Nanobody design against a Mangrovimonas sorting domain protein

Target sequence: MENNQIDLAKITYSKFSKELKVKASQGTNLKNVSVYNVLGQRILNKTRLNSNETSLIFSRVENQSYVVVIESSEGVFSKIIALNNL

Starting nanobody (VHH): QVQLVESGGGLVQPGGSLRLSCAASGFTSSSYIMSWVRQAPGEGFEWVSSIDTDGSTHDGDSAKGRFTTSRDDAKNTLYLQMSNLQPEDTGVYYCATFIVYRGGRIKLSWGQGTQVTVSS

Modelled complex:
Amino acid sequence: MENNQIDLAKITYSKFSKELKVKASQGTNLKNVSVYNVLGQRILNKTRLNSNETSLIFSRVENQSYVVVIESSEGVFSKIIALNNL
Amino acid sequence: QVQLVESGGGLVQPGGSLRLSCAASGFTSSSYIMSWVRQAPGEGFEWVSSIDTDGSTHDGDSAKGRFTTSRDDAKNTLYLQMSNLQPEDTGVYYCATFIVYRGGRIKLSWGQGTQVTVSS
């Protein structure tokens, strides 16, 4: 059964294409997407977005998990993602 | 003002258990990613685990299978339940949070730490 909090955006990563894809809920516009390691250092940043989806090339994945911070028309939220494996 | 106060550390024998607490104030802890980080004597910081705003947890290699991170929203408190502790787990354990500002900037805020010592 689902105790899922509804995220404002879905985040996926393709090891094949090295793309981190962010897709917001319908009606939500992305403004900024940033990726930090779990110790708070910024790895990637994509700004001035005006779409409900975007992708970032993230080819140098050195850690198990990262923090993705998304600024959108619905607010700012963050999410941990696991990228070091499948 | 954001404050994080860790407690619950102490001396425990190998194989033992300990529950750490991190009392948060100045912010709603369930609105931010919260993490446990540790530092052994003479070593750098090692990520132990994190809990996301949806309650999902992510463990570093040292924590998998032995430690459980949880959060009590009513008490604004983060917990780390540690089991099967070994001497290698000795160190100062810090609670940290990712404070998110406008423009998507992060500041990582830390507590003062609590000492865990695993010794026979």

The target was a secretion system C-terminal sorting domain-containing protein from an unclassified Mangrovimonas, possibly just one domain of it. The site was a face of strands bearing Tyr36, Val67, Val69, Glu71, Val76 and Ile80, bordered by loop residues including Val38, Leu39 and Gln64. All structures and binding outcomes here came from computation, with no measurement behind them.

Each step mutated the parent, meaning the best nanobody up to that point. Both chains were numbered sequentially, with no antibody numbering scheme.

Step 1 changed Ile106 to Val and Leu108 to Met in CDR3. Ile106 had rested on target Tyr36 and Val69, with a backbone hydrogen bond to Tyr36, and Leu108 on target Leu39. The pair was predicted to strengthen binding and became the parent. Val106 kept the nonpolar contacts without the hydrogen bond, while Met108 also reached target Gly40. Neither mutation could be credited alone.

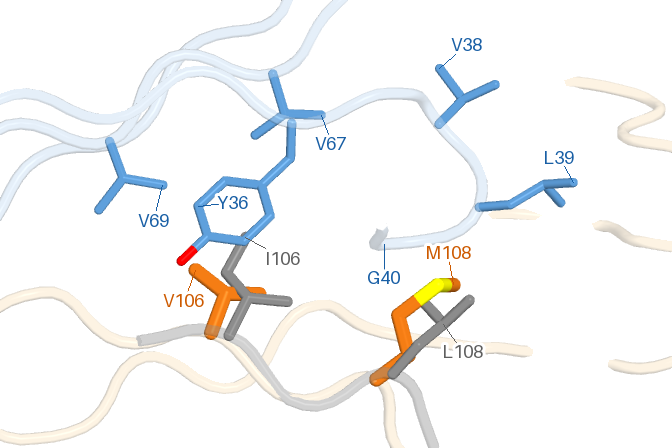
Ile106 to Val and Leu108 to Met near target Tyr36, Leu39, Gly40 and Val69, with old side chains gray, new ones orange and target residues blue. These views use one predicted model apiece and draw its polar contacts as dashes; a bond that most other predictions lack is treated as absent in the text.

Step 2 took Val106, which lay against target Tyr36 and Val69, to Leu. Predicted binding strengthened, and Leu106 was kept. It added target Val67 and restored the backbone bond to Tyr36, while binder Gly104 gained a backbone bond to target Ser34. Leucine's longer reach probably filled this hydrophobic patch better.

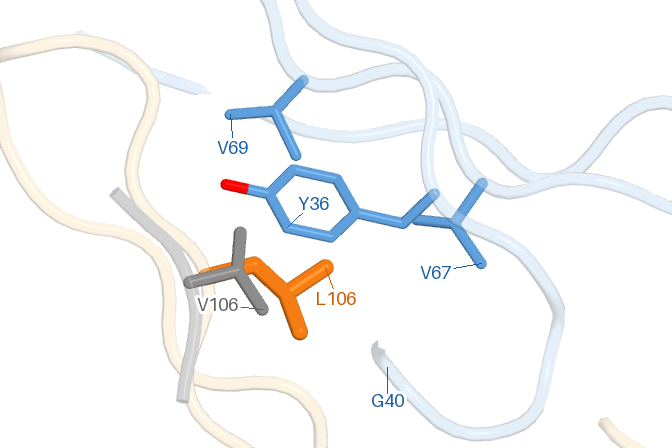
Val106 to Leu beside target Tyr36, Val67 and Val69.

Step 3 combined Ser31 to Thr in CDR1 with Gly104 to Phe in CDR3. Ser31 had no steady contact, whereas the Gly104 backbone bonded to target Ser34 and Tyr36. These mutations were predicted to weaken binding greatly and were dropped. Thr31 made no steady contact either. Phe104 leaned on target Glu71, but the backbone bonds from binder positions 103 and 104 disappeared, suggesting that the ring displaced the loop.

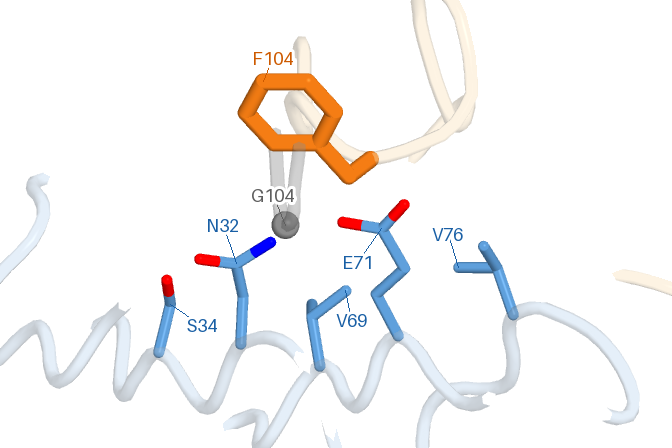
Gly104 to Phe near target Asn32, Ser34 and Glu71.

Step 4 changed Ile33 to Thr in CDR1 and Asp52 to Glu in CDR2. Ile33 had covered target Val67, Ser78, Lys79 and Ile80. Asp52 had touched target Lys79 and Ile80 and hydrogen-bonded to the Ile80 backbone. Binding was predicted to be much weaker, so the parent stayed. Both replacements only grazed the target, and that hydrogen bond vanished. Lost hydrophobic cover or a misplaced carboxylate could have been responsible.

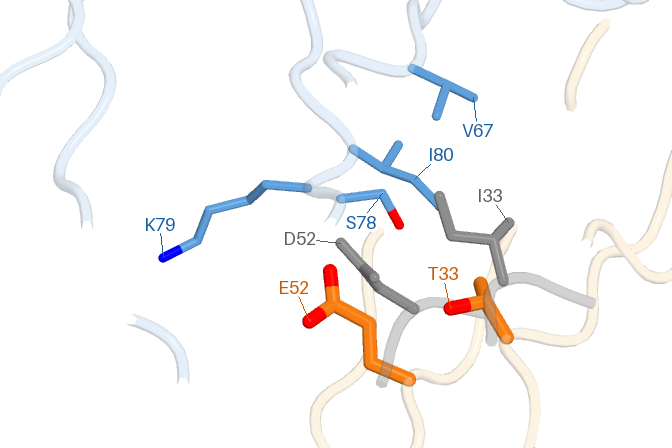
Ile33 to Thr and Asp52 to Glu facing target Val67, Ser78, Lys79 and Ile80.

In step 5, Asp52 went to His and Asp54 to Glu. Asp52 held its bond to target Ile80, while its CDR2 neighbor Asp54 only brushed target Lys79. The variant was predicted to weaken binding severely and was discarded. It could not be placed on the target with confidence, leaving no reliable contacts to interpret.

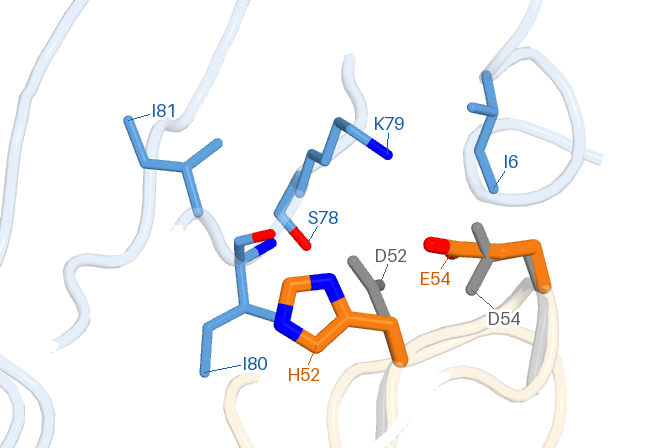
Asp52 to His and Asp54 to Glu, overlaid on the parent's pose near target Ser78, Lys79 and Ile80.

Step 6 made His58 to Tyr in CDR2 and Phe98 to His in CDR3. His58 had sat on target Ile80, and Phe98 on target Val38 and Val67. Together they were predicted to strengthen binding, and both were carried forward. Tyr58 extended to target Ala82, His98 retained Val38, and framework Asp61 gained a hydrogen bond to target Gln64. A small shift in seating may have helped, but the two mutations' contributions were not separated.

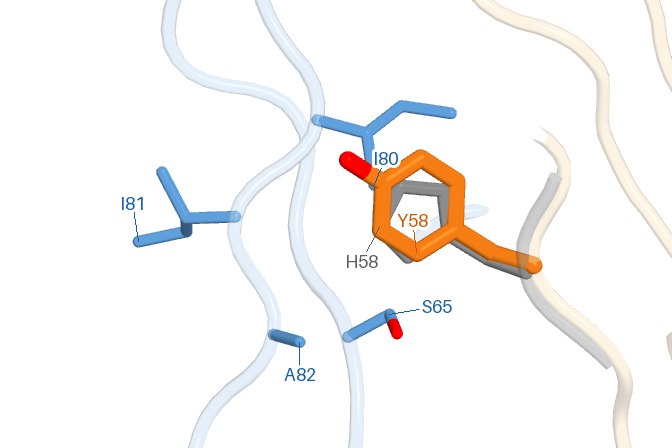
His58 to Tyr beside target Ile80 and Ala82.

Step 7 changed Arg102 to Ile and Arg105 to Lys in CDR3. Arg102 had skimmed target Glu71 and Val76, and Arg105 target Tyr36 and Val69. The prediction was for weaker binding, and neither was kept. The new side chains were just as peripheral, so contacts did not explain the result. Removing a positive charge near Glu71 was one possible cause.

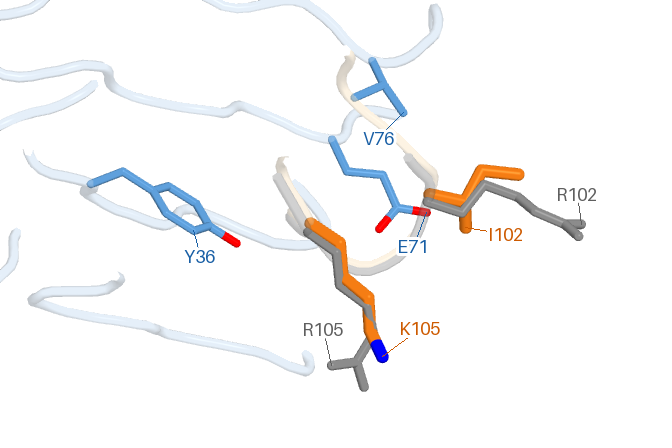
Arg102 to Ile and Arg105 to Lys near target Tyr36, Glu71 and Val76.

Step 8 tried Leu106 to Phe, where leucine contacted target Tyr36, Val67 and Val69. This was predicted to weaken binding sharply, and leucine stayed. Phe106 kept those neighbors and added target Gly40, and binder Asp54 gained a salt bridge to target Lys79, but the backbone bond to Tyr36 was lost. The ring was probably too bulky to let CDR3 lie properly against the strand.

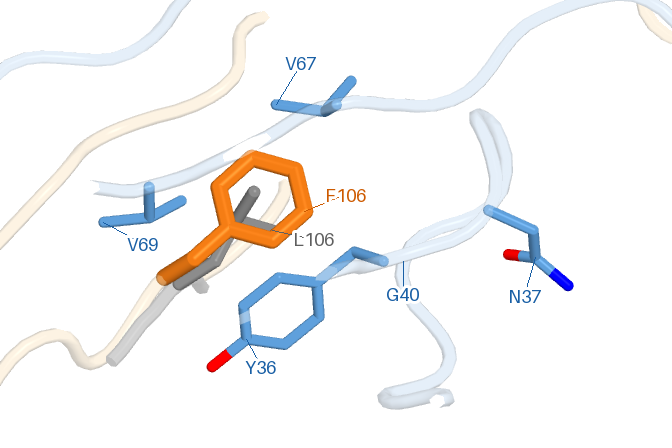
Leu106 to Phe among target Tyr36, Gly40, Val67 and Val69.

Step 9 changed Ser50 to Met in CDR2, where serine was in marginal contact with target Ile80. Predicted binding was essentially unchanged, and the parent was retained. Met50 reached target Val38, Val67 and Ile80, but binder Trp47 lost target Ser65 and binder His98 lost Val38. The gains and losses may have canceled.

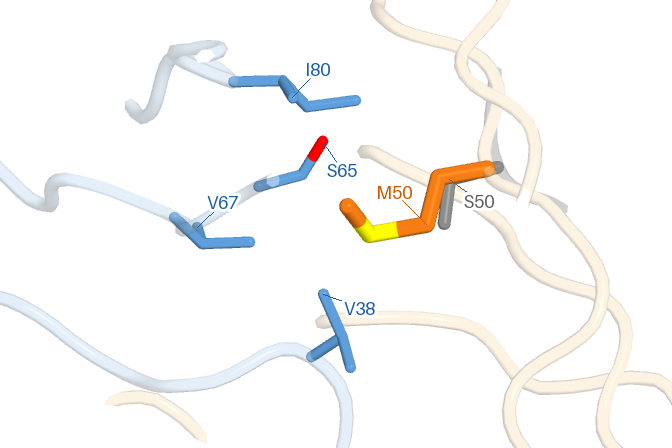
Ser50 to Met facing target Val38, Val67 and Ile80.

Step 10 paired Arg102 to Trp with Gly103 to Met. Arg102 had lightly touched target Glu71 and Val76, and the Gly103 backbone had bonded to target Asn32 and Glu71. The pair was predicted to weaken binding and was set aside. Trp102 spread over target Glu71, Gly75 and Val76, while Met103 kept the bond to Glu71 but not to Asn32. The added surface apparently did not make up for losing the charge or glycine's flexibility.

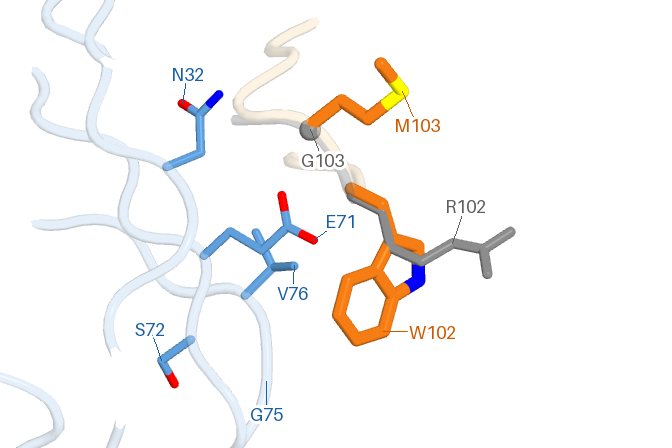
Arg102 to Trp and Gly103 to Met near target Asn32, Glu71, Gly75 and Val76.

Step 11 changed Gly104 to Leu, at the position whose backbone bonded to target Ser34 and Tyr36. A large loss of binding strength was predicted, and glycine remained. Leu104 met target Asn32, Glu71 and Val76 and kept the Tyr36 bond. However, the Ser34 bond and the backbone bonds of binder Gly103 were lost, and binder Leu106 left target Val69. As with phenylalanine, a bulky side chain here seemed to push the loop out of place.

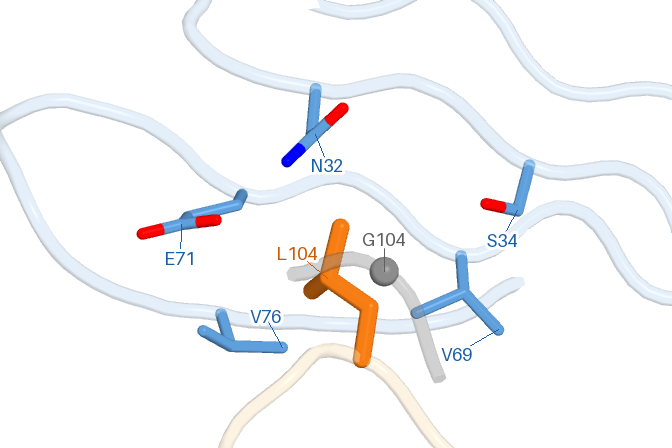
Gly104 to Leu near target Asn32, Ser34, Glu71 and Val76.

Step 12 took Met108, lying on target Leu39 and Gly40, to Val. The mutation was predicted to strengthen binding and gave the new parent. Val108 touched only Leu39, where framework Phe45 took over from Val37. Binder Asp59 and Asp61 gained backbone bonds to target Asn84 and Gln64 respectively, although the earlier Asp61 bond to Gln64 and the Gly104 bond to target Ser34 were lost. The compact side chain may have let the nanobody settle closer to the target's loops.

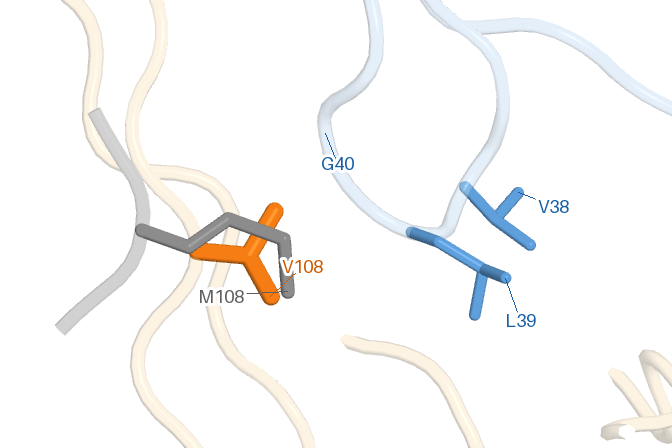
Met108 to Val beside target Val38, Leu39 and Gly40.

Step 13 changed Tyr58 to Asn, replacing a ring that rested on target Ile80 and Ala82. Predicted binding weakened markedly, and the mutation was dropped. Asn58 touched Ala82 but no longer Ile80, though this alone did not establish the cause.

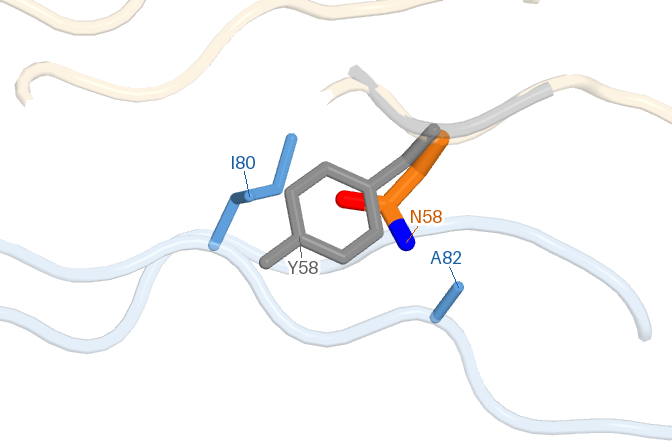
Tyr58 to Asn beside target Ile80 and Ala82.

Step 14 combined Tyr58 to Glu with Gly104 to Leu. Tyr58 had covered target Ile80 and Ala82, and the Gly104 backbone had bonded to target Tyr36. The combination was predicted to weaken binding greatly and was not kept. Glu58 lost Ile80, Leu104 again pressed on target Asn32, Glu71 and Val76, and the backbone bonds of binder Asp59 and Asp61 disappeared. Leu104 had been costly alone, so the effect of Glu58 remained unclear.

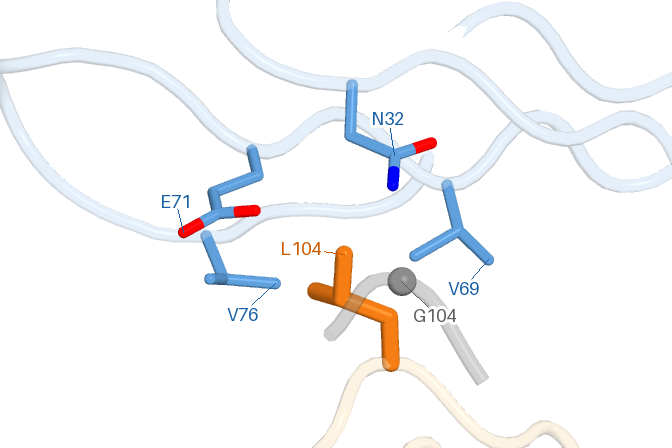
Gly104 to Leu near target Asn32, Val69, Glu71 and Val76.

In step 15, Asp52 went to Gly and Leu106 to Ile. Asp52 had bonded to the backbone of target Ile80, and Leu106 to target Tyr36 while also touching Val67 and Val69. Much weaker binding was predicted, leaving the parent in place. Those hydrogen bonds were gone, and Ile106 missed Val67. Loosened anchoring at either position could have accounted for the drop.

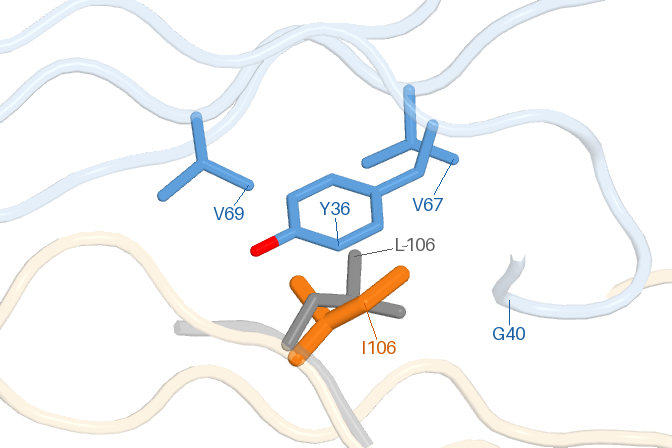
Leu106 to Ile near target Tyr36, Val67 and Val69.

Step 16 changed Ser50 to Ile and Asp52 to Gln. Both old residues contacted target Ile80, Asp52 through a hydrogen bond as well. The pair was predicted to weaken binding substantially and was discarded. Gln52 preserved the bond and Ile50 added target Val38, but binder Asp59 and Asp61 lost their bonds to target Asn84 and Gln64. The larger residues may have tilted the nanobody away from that edge.

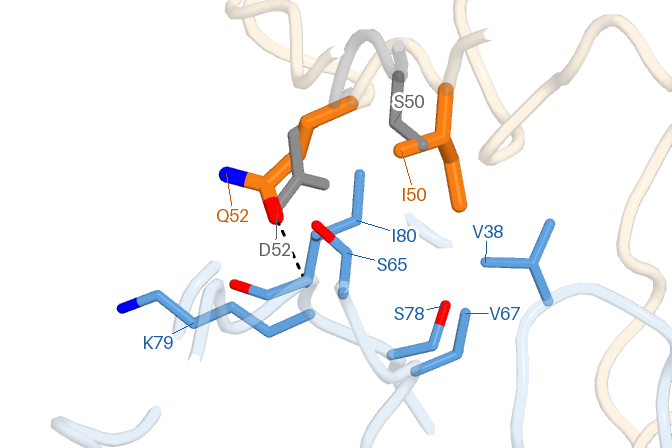
Ser50 to Ile and Asp52 to Gln facing target Val38, Lys79 and Ile80.

Step 17 tried Tyr58 to Ser, again at the ring lying on target Ile80 and Ala82. Binding was predicted to stay about the same, and tyrosine was retained. Ser58 scarcely reached either residue, so the ring's contacts appeared dispensable. Why asparagine had fared so differently was not evident from the contacts.

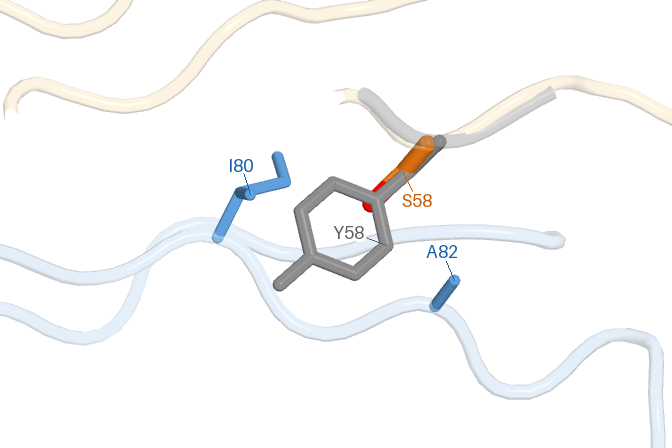
Tyr58 to Ser beside target Ile80 and Ala82.

Step 18 made Ser50 to Lys and Arg105 to Pro. Ser50 had sat against target Ile80, while Arg105 only brushed target Tyr36. Predicted binding weakened drastically, and both were dropped. No dependable binding arrangement emerged. Lysine may have put a charge against a nonpolar surface, or proline may have distorted the CDR3 backbone.

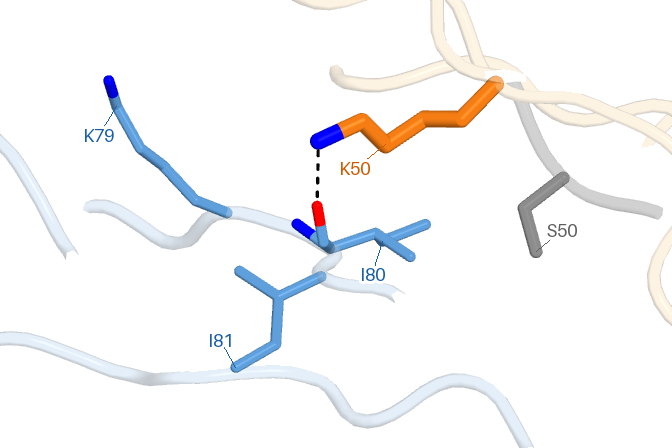
Ser50 to Lys near target Lys79, Ile80 and Ile81.

Step 19 changed Ser50 to Leu and Asp52 to Glu, both at the contact with target Ile80, whose backbone Asp52 bonded. This was predicted to weaken binding greatly, and the parent stood. Glu52 kept the bond and Leu50 gained target Val38, but binder Asp59 and Asp61 lost their backbone bonds to target Asn84 and Gln64. The resemblance to step 16 suggested crowding when both positions grew.

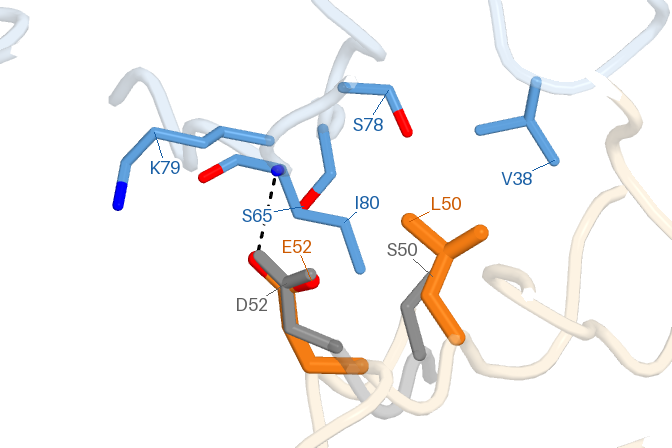
Ser50 to Leu and Asp52 to Glu facing target Val38, Lys79 and Ile80.

The best design overall came from step 12. It differed from the start by His58 to Tyr, Phe98 to His, Ile106 to Leu and Leu108 to Val, and was predicted to bind far more strongly, with a confidently modelled interface.

Final nanobody: QVQLVESGGGLVQPGGSLRLSCAASGFTSSSYIMSWVRQAPGEGFEWVSSIDTDGSTYDGDSAKGRFTTSRDDAKNTLYLQMSNLQPEDTGVYYCATHIVYRGGRLKVSWGQGTQVTVSS

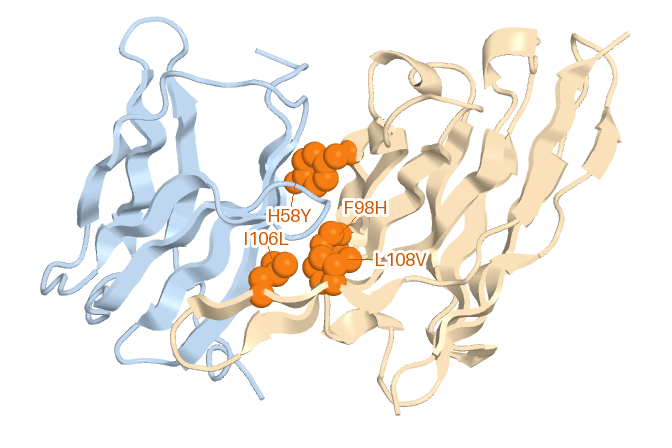
The final complex, with the target pale blue, the nanobody pale orange and side chains that differed from the start as orange spheres.

The predictions favored a binder whose CDR3 lay close along the target's strands. Gly103 and Gly104 supplied backbone bonds to target Glu71 and Tyr36. Leucine at 106 suited target Tyr36, Val67 and Val69 better than valine or phenylalanine, and compact valine at 108 was preferred to methionine beside target Leu39. Around target Ile80, the favored design kept hydrophobic Ile33, small Ser50 and short, hydrogen-bonding Asp52. Position 58 accepted tyrosine or serine, and His98 sat on target Val38 and Val67. Binder Phe45, Trp47, Asp59 and Asp61 engaged the target's loops.

The predictions argued against bulk at 104, an aromatic ring at 106 and asparagine at 58. Every variant replacing Asp52 or Arg102 also had weaker predicted binding, though always alongside a second mutation. In general, they favored side chains that left the backbone hydrogen bonds intact over larger ones that merely touched more of the target.